# Fitting a helical minibinder to a cysteine hydrolase

A surface that mixes nonpolar side chains, charged groups and exposed loop backbone poses a chemical problem: a binder must cover the greasy parts while giving partners to any polar atoms it takes out of water. Here that surface belongs to a cysteine hydrolase from Enterobacterales, and the binder is a 65-residue miniprotein with two helices joined by a loop.

Target sequence: MNTKTIRTMSGAAATPSLNAKETAVIVVDIQYEYYAHDGETQPKMVIPDGMAVLNNSKKIVEFARKNHMPVFFVGHVGPADGPLFQEGGRNSAFHDDLLPNEGEAVIMKATPSSFVGTDLDAQLKAAGIKQLIVIGLMSHMCISSTARDAVPLGYAVLIPDDATATRDLESWDGSVVDHKTLHRSALSGVADVFAEITLTDRLLKMPVTA

Starting binder: GLKERIRELRRELRRAKRDVQRIGRELKASGAKSEEIAKELRKAGQRYYRTMRQLRKAKDALANQ

Backbone model:
Amino acid sequence: MNTKTIRTMSGAAATPSLNAKETAVIVVDIQYEYYAHDGETQPKMVIPDGMAVLNNSKKIVEFARKNHMPVFFVGHVGPADGPLFQEGGRNSAFHDDLLPNEGEAVIMKATPSSFVGTDLDAQLKAAGIKQLIVIGLMSHMCISSTARDAVPLGYAVLIPDDATATRDLESWDGSVVDHKTLHRSALSGVADVFAEITLTDRLLKMPVTA
Amino acid sequence: GLKERIRELRRELRRAKRDVQRIGRELKASGAKSEEIAKELRKAGQRYYRTMRQLRKAKDALANQ
């Protein structure tokens, strides 16, 4: 029984280094709809491993900034009177512990993929980016769809497993898929063709060129 | 007051959103100056997000009166 990914069977090797001039970090949807807070409108999708993702994402963003890799912040925004990520509300705000620096892109989207209906591709192309490090929330949704759209657009994608997570989700048959199973399954599916999966600590040890 | 400030921030938010859309279209259409337009787009996106944050804080302050 062959359990290798299609990428591996097709000859893909682990990425040996990061070219700082061609690599960007895409921080996806680290927003208060996913985190407990004391605001009046309560979040509807608190992520059990959300703080681990936040802490690892902070390390990755700090690493990128030290190495002059651009960081793109992507957030989801829904209608101001809608159920989720209300424009202008607390739950569409980025988590206070990980905010864009001046000069870093902020791109708001209305669908799961960071590329659909946004200028992300145009901005990445203008910056000469060929490699993406995709982090944030949720593994099965915005992370997966972003990675799946990035590859046909010409990007190589690297996802640190422990800088992404998801939540428990009802299945079609009424059972619940627990968040660790859903997360692992989602990243395995993306890894088959679209992305190389790594860990935060491995990423932080990679040689950086340029 | 706070209600008037919220109305102003909503107008600013709509303007910033339109600016992001307009400059984004310019970037997609541009050639030799795409990085320069990309910088302007980044500024517009940051203004949109900053205005959303200010709107949130103003709404929170109003709710606490």
């Amino acid at each position: 029984m062959n359990t290798k990914t299609i990428r591996t069977m097709s000859g893909a090797a682990a990425t040996p280094s990061l070219n700082a001039k061609e690599t960007a970090v895409i921080v996806v949807d680290i927003q208060y709809e996913y985190y407990a807070h004391d605001g009046e409108t309560q979040p509807k999708m608190v992520i059990p491993d959300g703080m681990a993702v936040l802490n690892n994402s902070k390390k990755i963003v700090e690493f990128a900034r030290k190495n002059h890799m651009p960081v793109f912040f992507v957030g989801h925004v829904g209608p101001a009177d809608g159920p989720l990520f209300q424009e202008g509300g607390r739950n569409s705000a980025f988590h206070d512990d990980l905010l864009p620096n001046e000069g870093e892109a902020v791109i708001m989207k209305a669908t799961p993929s960071s590329f659909v209906g946004t200028d992300l591709d145009a901005q990445l192309k203008a910056a000469g980016i060929k490699q993406l490090i995709v982090i944030g929330l949720m593994s099965h949704m915005c992370i997966s769809s972003t990675a799946r759209d990035a590859v046909p657009l010409g990007y190589a994608v690297l996802i640190p497993d422990d800088a992404t997570a998801t939540r428990d989700l009802e299945s079609w048959d009424g059972s619940v898929v627990d968040h660790k199973t859903l997360h692992r399954s989602a990243l395995s599916g993306v890894a088959d063709v679209f992305a190389e999966i790594t860990l935060t600590d491995r990423l932080l040890k990679m040689p950086v060129t340029a | 007051g706070l209600k008037e400030r919220i109305r102003e921030l909503r107008r600013e938010l709509r303007r910033a959103k339109r600016d992001v859309q307009r400059i984004g279209r310019e970037l997609k259409a541009s050639g030799a100056k795409s990085e320069e337009i990309a910088k302007e787009l980044r500024k517009a996106g940051q203004r949109y997000y900053r205005t959303m944050r200010q709107l949130r804080k103003a709404k929170d302050a109003l709710a606490n009166q």

All structures and outcomes here are computational predictions, and none comes from an assay. Each mutant is made from and compared with the baseline, the best design so far.

## 1. Position 28

What does K to N at position 28, in helix 1, do?

Result: The mutant ranks worse. A salt bridge with target D119 becomes a neutral hydrogen bond, probably a poorer match for the carboxylate. Binder M52 also loses its packing against target E87.

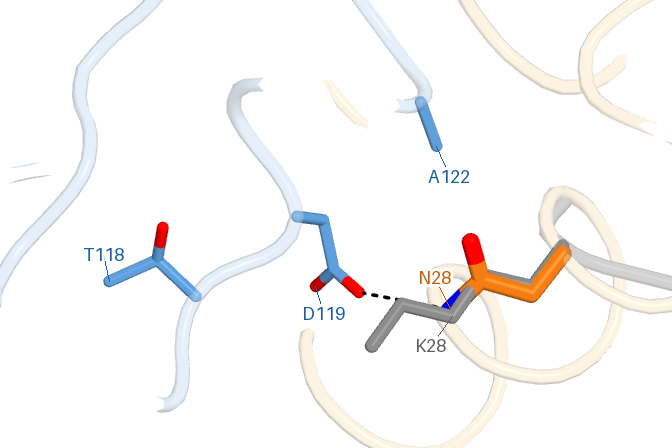
K to N at position 28 near target T118, D119 and A122, with the old side chain gray, the new one orange and target residues blue, as in all close-ups. Only one of the repeated predictions is pictured each time, with dashes for its possible hydrogen bonds; the text follows the consensus of the predictions, so the two can differ.

## 2. Positions 13, 17 and 42

How do L to F at position 13, K to Y at position 17 and R to Q at position 42 fare together?

Result: The mutant ranks far worse and cannot be placed reliably on the target. In the baseline, binder L13 rests on target E87, binder K17 grazes it, and binder R42 hydrogen-bonds to target G103's backbone while lying against A105. No single substitution can be blamed.

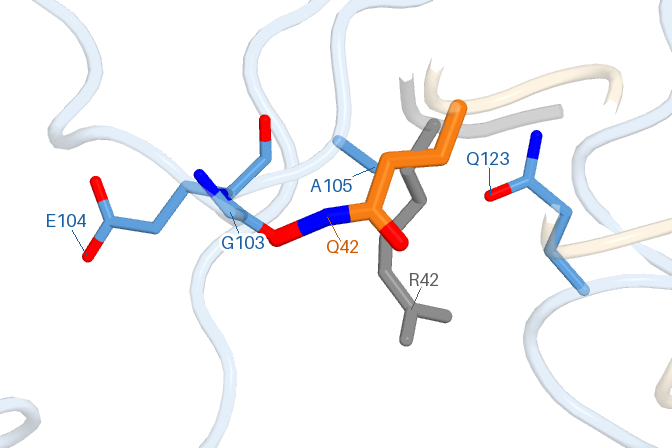
R to Q at position 42, with target G103, E104, A105 and Q123.

## 3. Position 35

What follows from E to H at position 35, early in helix 2?

Result: This substitution is expected to hurt. The glutamate only brushes target A126, and histidine keeps no lasting contact. So small a change in contacts explains little.

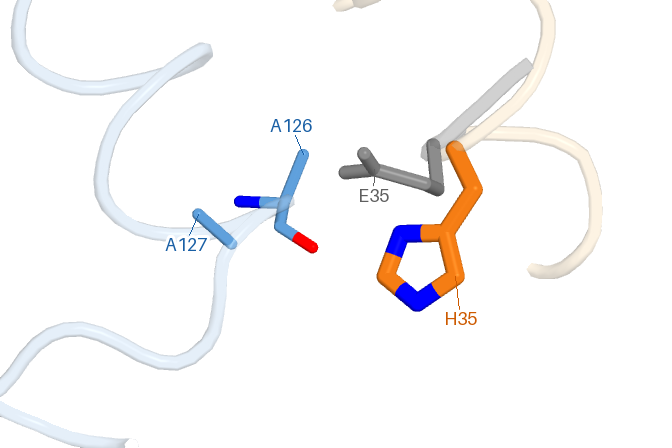
E to H at position 35, with target A126 and A127.

## 4. Position 35

What about E to Y at position 35?

Result: The mutant ranks far worse, with no trustworthy binding arrangement. Taken with histidine, this suggests that rigid rings fit poorly near target A126.

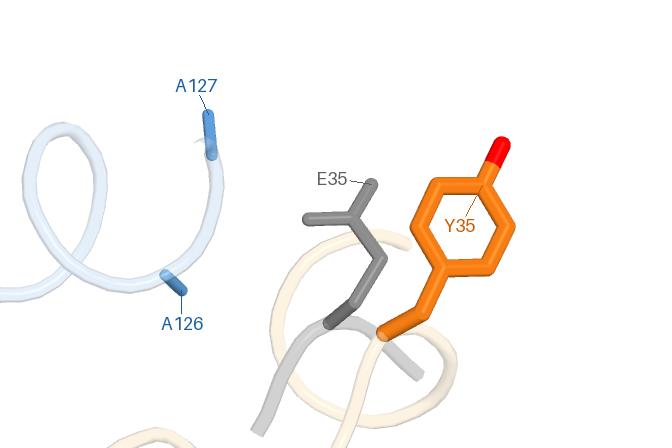
E to Y at position 35, with target A126 and A127.

## 5. Position 32

How does A to G at position 32, in the binder's loop, fare?

Result: The modelled interface improves, and this mutant becomes the baseline. Alanine has no persistent contact, whereas glycine forms a backbone-to-backbone hydrogen bond with target A126. Its flexibility may let the loop turn toward that partner.

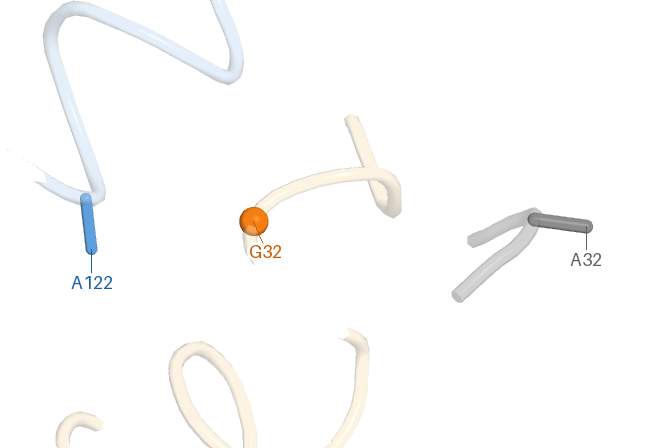
A to G at position 32 near target A122, with the old binder laid onto the new pose.

## 6. Position 49

What does Y to I at position 49, midway along helix 2, do?

Result: It is predicted to destabilize the complex greatly. Isoleucine still contacts target F94 and V106 and adds M108, but cannot make tyrosine's hydrogen bond to the F94 backbone. Binder Q46 and M52 also lose packing on target V106 and M108, respectively. Nonpolar contact alone seems insufficient here.

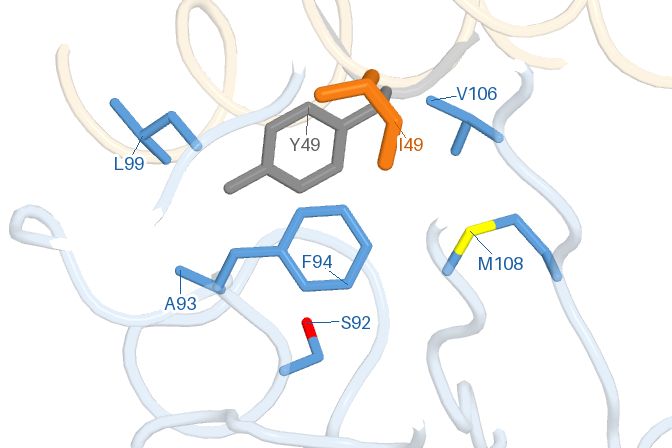
Y to I at position 49, with target S92, A93, F94, L99, V106 and M108.

## 7. Position 19

What follows from D to E at position 19, in helix 1?

Result: The ranking is essentially unchanged, so the baseline stays. The charge is conserved, and neither residue steadily engages the target.

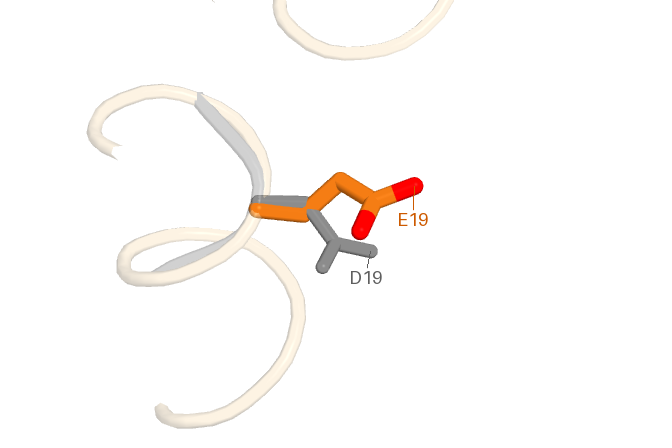
D to E at position 19, with no target residue close enough to draw.

## 8. Position 56

How does R to M at position 56, in helix 2, fare?

Result: This substitution is predicted to stabilize the complex and is carried forward. Arginine puts positive charge beside target R90. Methionine keeps the packing on target G89 and R90, probably relieving repulsion, and its backbone hydrogen-bonds to that of target G88. Binder L55 now settles against G88 too.

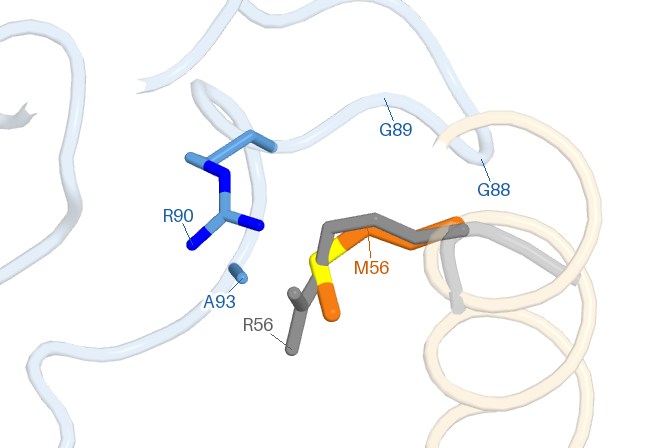
R to M at position 56, with target G88, G89, R90 and A93.

## 9. Position 59

What does K to Q at position 59, late in helix 2, do?

Result: The mutant ranks about level and is not kept. Lysine skims target E87, G88 and G89, while glutamine hydrogen-bonds to the G88 backbone. The new bond may merely replace one with water.

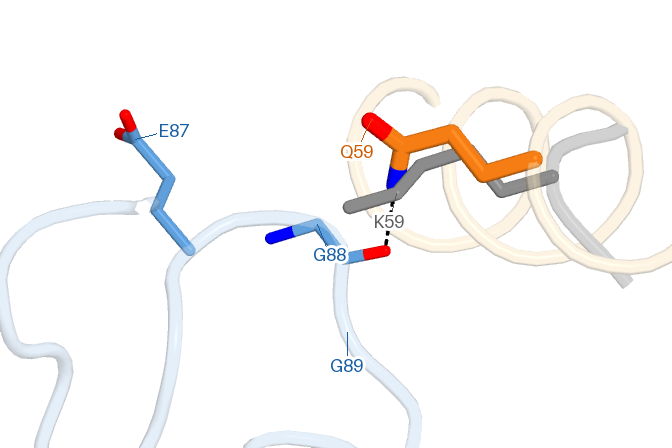
K to Q at position 59, with target E87, G88 and G89.

## 10. Positions 48, 55 and 59

What happens with Y to L at position 48, L to I at position 55 and K to A at position 59?

Result: The mutant ranks far worse, and its placement is too uncertain to assign contacts. Leucine cannot reproduce binder Y48's hydrogen bond to target E87, and the ring that covers target M108 is gone. That may matter, but the other substitutions, both near target G88, could contribute.

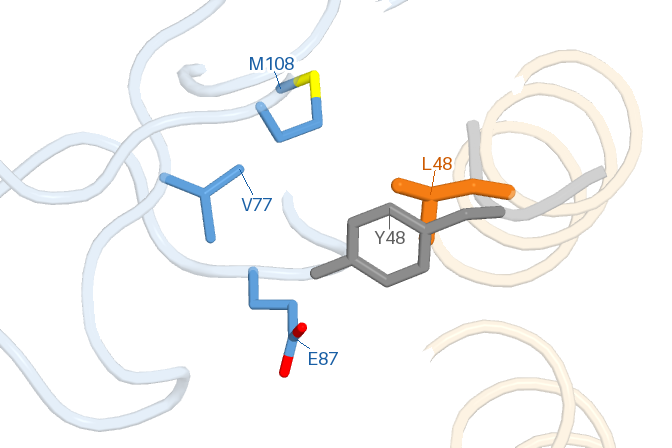
Y to L at position 48 near target V77, E87 and M108, with the mutant laid onto the earlier design's pose.

## 11. Positions 28, 42 and 55

How do K to P at position 28, R to Y at position 42 and L to A at position 55 fare?

Result: The modelled interface deteriorates sharply. Proline gives up the salt bridge to target D119, only grazes A122 and may distort helix 1. Tyrosine lies against target F72, A105 and Q123 but lacks arginine's bond to the G103 backbone. Alanine hardly reaches target G88. Their individual costs cannot be separated.

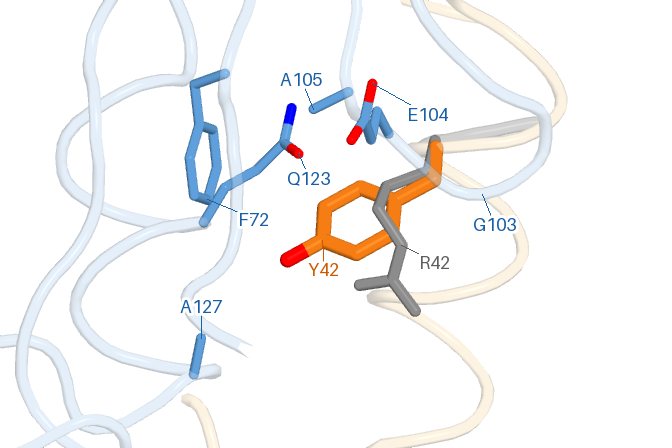
R to Y at position 42, with target F72, G103, E104, A105, Q123 and A127.

## 12. Position 59

What follows from K to P at position 59?

Result: The mutant ranks worse. Lysine's light contact with the target's E87 to G89 loop disappears. Since proline lacks a backbone NH, it may also disrupt helix 2.

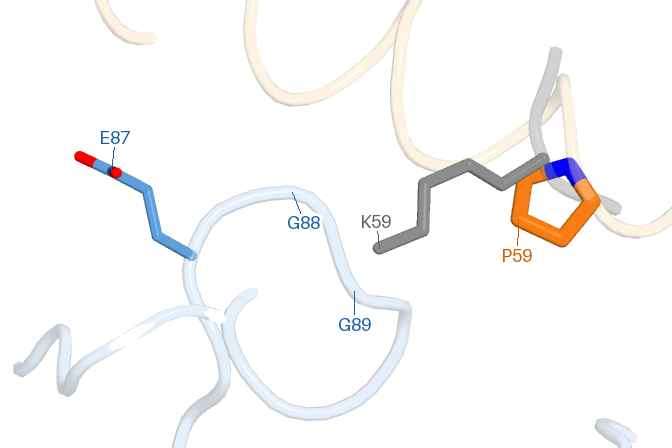
K to P at position 59, with target E87, G88 and G89.

## 13. Position 41

What does L to F at position 41, in helix 2, do?

Result: It is expected to hurt. Both residues press against target D119 and Q123, and binder A38 even gains a backbone hydrogen bond to Q123. The contacts do not explain the decline, though the ring may be too bulky.

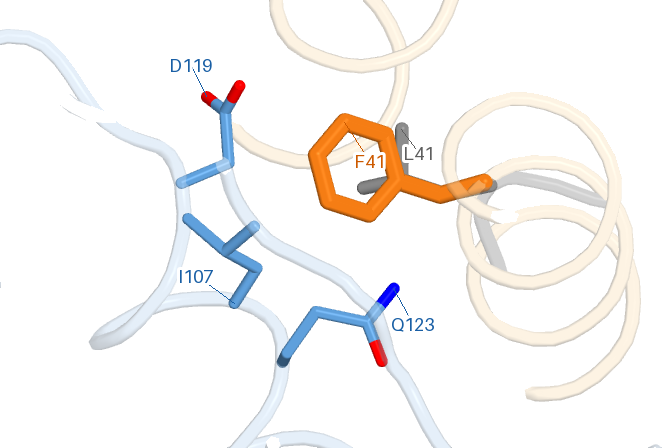
L to F at position 41, with target I107, D119 and Q123.

## 14. Position 35

How does E to Q at position 35 fare?

Result: The ranking barely moves, and the baseline stands. Glutamine brushes target A126 just as glutamate does, suggesting that the negative charge is dispensable.

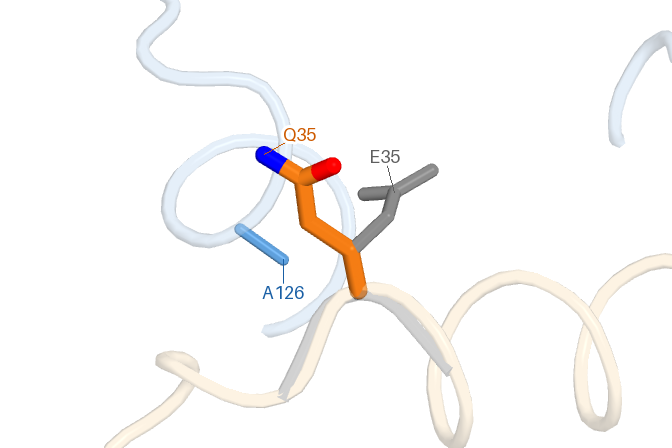
E to Q at position 35, with target A126.

## 15. Position 45

What follows from G to N at position 45, in helix 2?

Result: The complex is predicted to be greatly destabilized. Glycine just touches target V106, while asparagine packs against it and hydrogen-bonds to its backbone. However, binder K28 loses its salt bridge to target D119, and binder Q46 loses its bond to target N101 and its packing on V106. The added side chain probably wedges the surfaces apart.

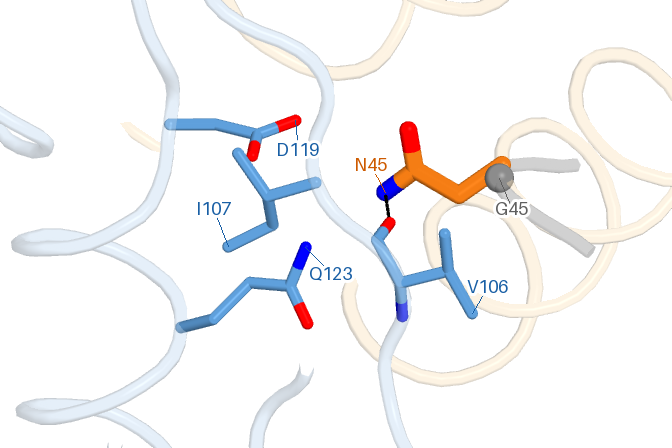
G to N at position 45, with target V106, I107, D119 and Q123.

## 16. Positions 27, 53 and 59

What happens with L to Y at position 27, R to K at position 53 and K to R at position 59?

Result: Together they rank worse. Tyrosine keeps contact with target A122 but trades Q123 for A126. Position 53 shifts its glancing contacts from target D96 and L99 to A93 and D96. The new arginine bonds to target G88's backbone, while binder R42 loses its bond to target G103. Which substitution is responsible remains unclear.

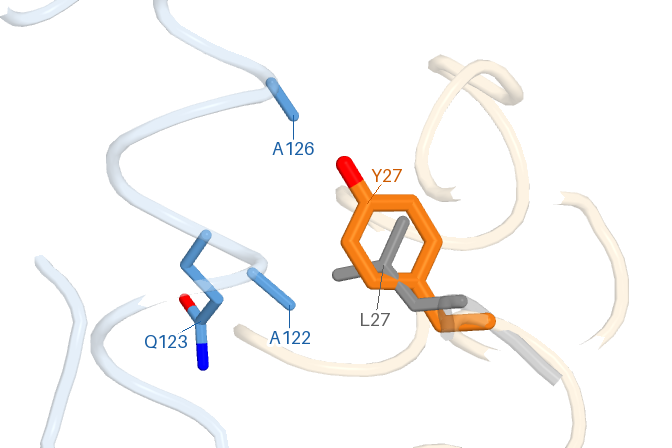
L to Y at position 27, with target A122, Q123 and A126.

## 17. Positions 35, 41 and 60

How do E to K at position 35, L to V at position 41 and D to E at position 60 fare?

Result: The combination is expected to help and becomes the baseline. Lysine still only brushes target A126, and valine keeps contact with target Q123 but leaves D119. Glutamate forms a salt bridge with target R90, plausibly because it reaches farther than aspartate, which has no steady contact. Binder K28 exchanges its salt bridge with target D119 for a hydrogen bond to the T118 backbone. No substitution earns the credit alone.

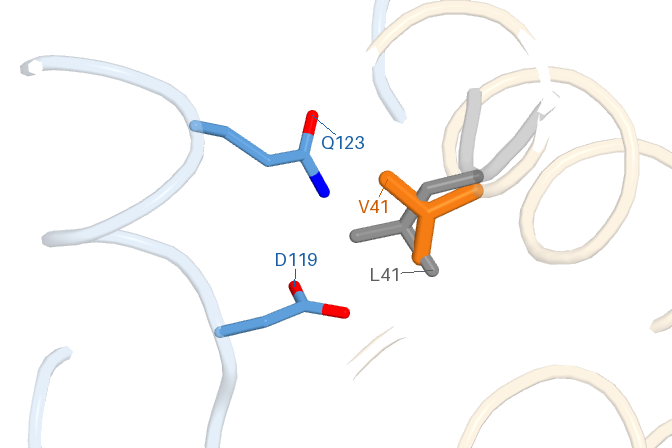
L to V at position 41, with target D119 and Q123.

## What this target wants

The last mutant is the best overall. It carries G32, K35, V41, M56 and E60, ranks far better than the start, and has a confidently predicted interface.

Final binder: GLKERIRELRRELRRAKRDVQRIGRELKASGGKSKEIAKEVRKAGQRYYRTMRQLMKAKEALANQ

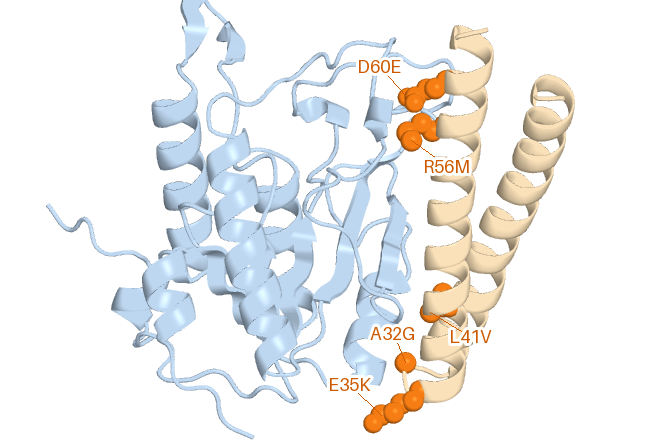
The final complex, with the target pale blue, the binder pale orange and side chains that differ from the start as orange spheres.

At the center of the interface, the predictions favor side chains that both pack and hydrogen-bond: binder Y49 at target F94 and V106, Y48 at target E87 and M108, Q46 at target N101, E104 and V106, and R42 at target G103 and A105. Of these, only Y49 is tested alone. Glycine at binder position 45 appears to leave room for this close fit.

Around that center, binder L13, L27, V41, M52 and L55 supply nonpolar packing, and G32 lets the loop meet target A126. Near target R90, the predictions favor neutral M56, with E60 supported only as part of a combination. Lysine is preferred to asparagine at binder position 28, near target T118 and D119. Binder K17 and R53 also pair with target E87 and D96 in the final model.

The predictions argue against rings at binder positions 35 and 41, added bulk at 45, isoleucine at 49, positive charge at 56 and proline at 59. They favor a new hydrogen bond only when the surrounding fit is preserved, and even then it may bring no gain.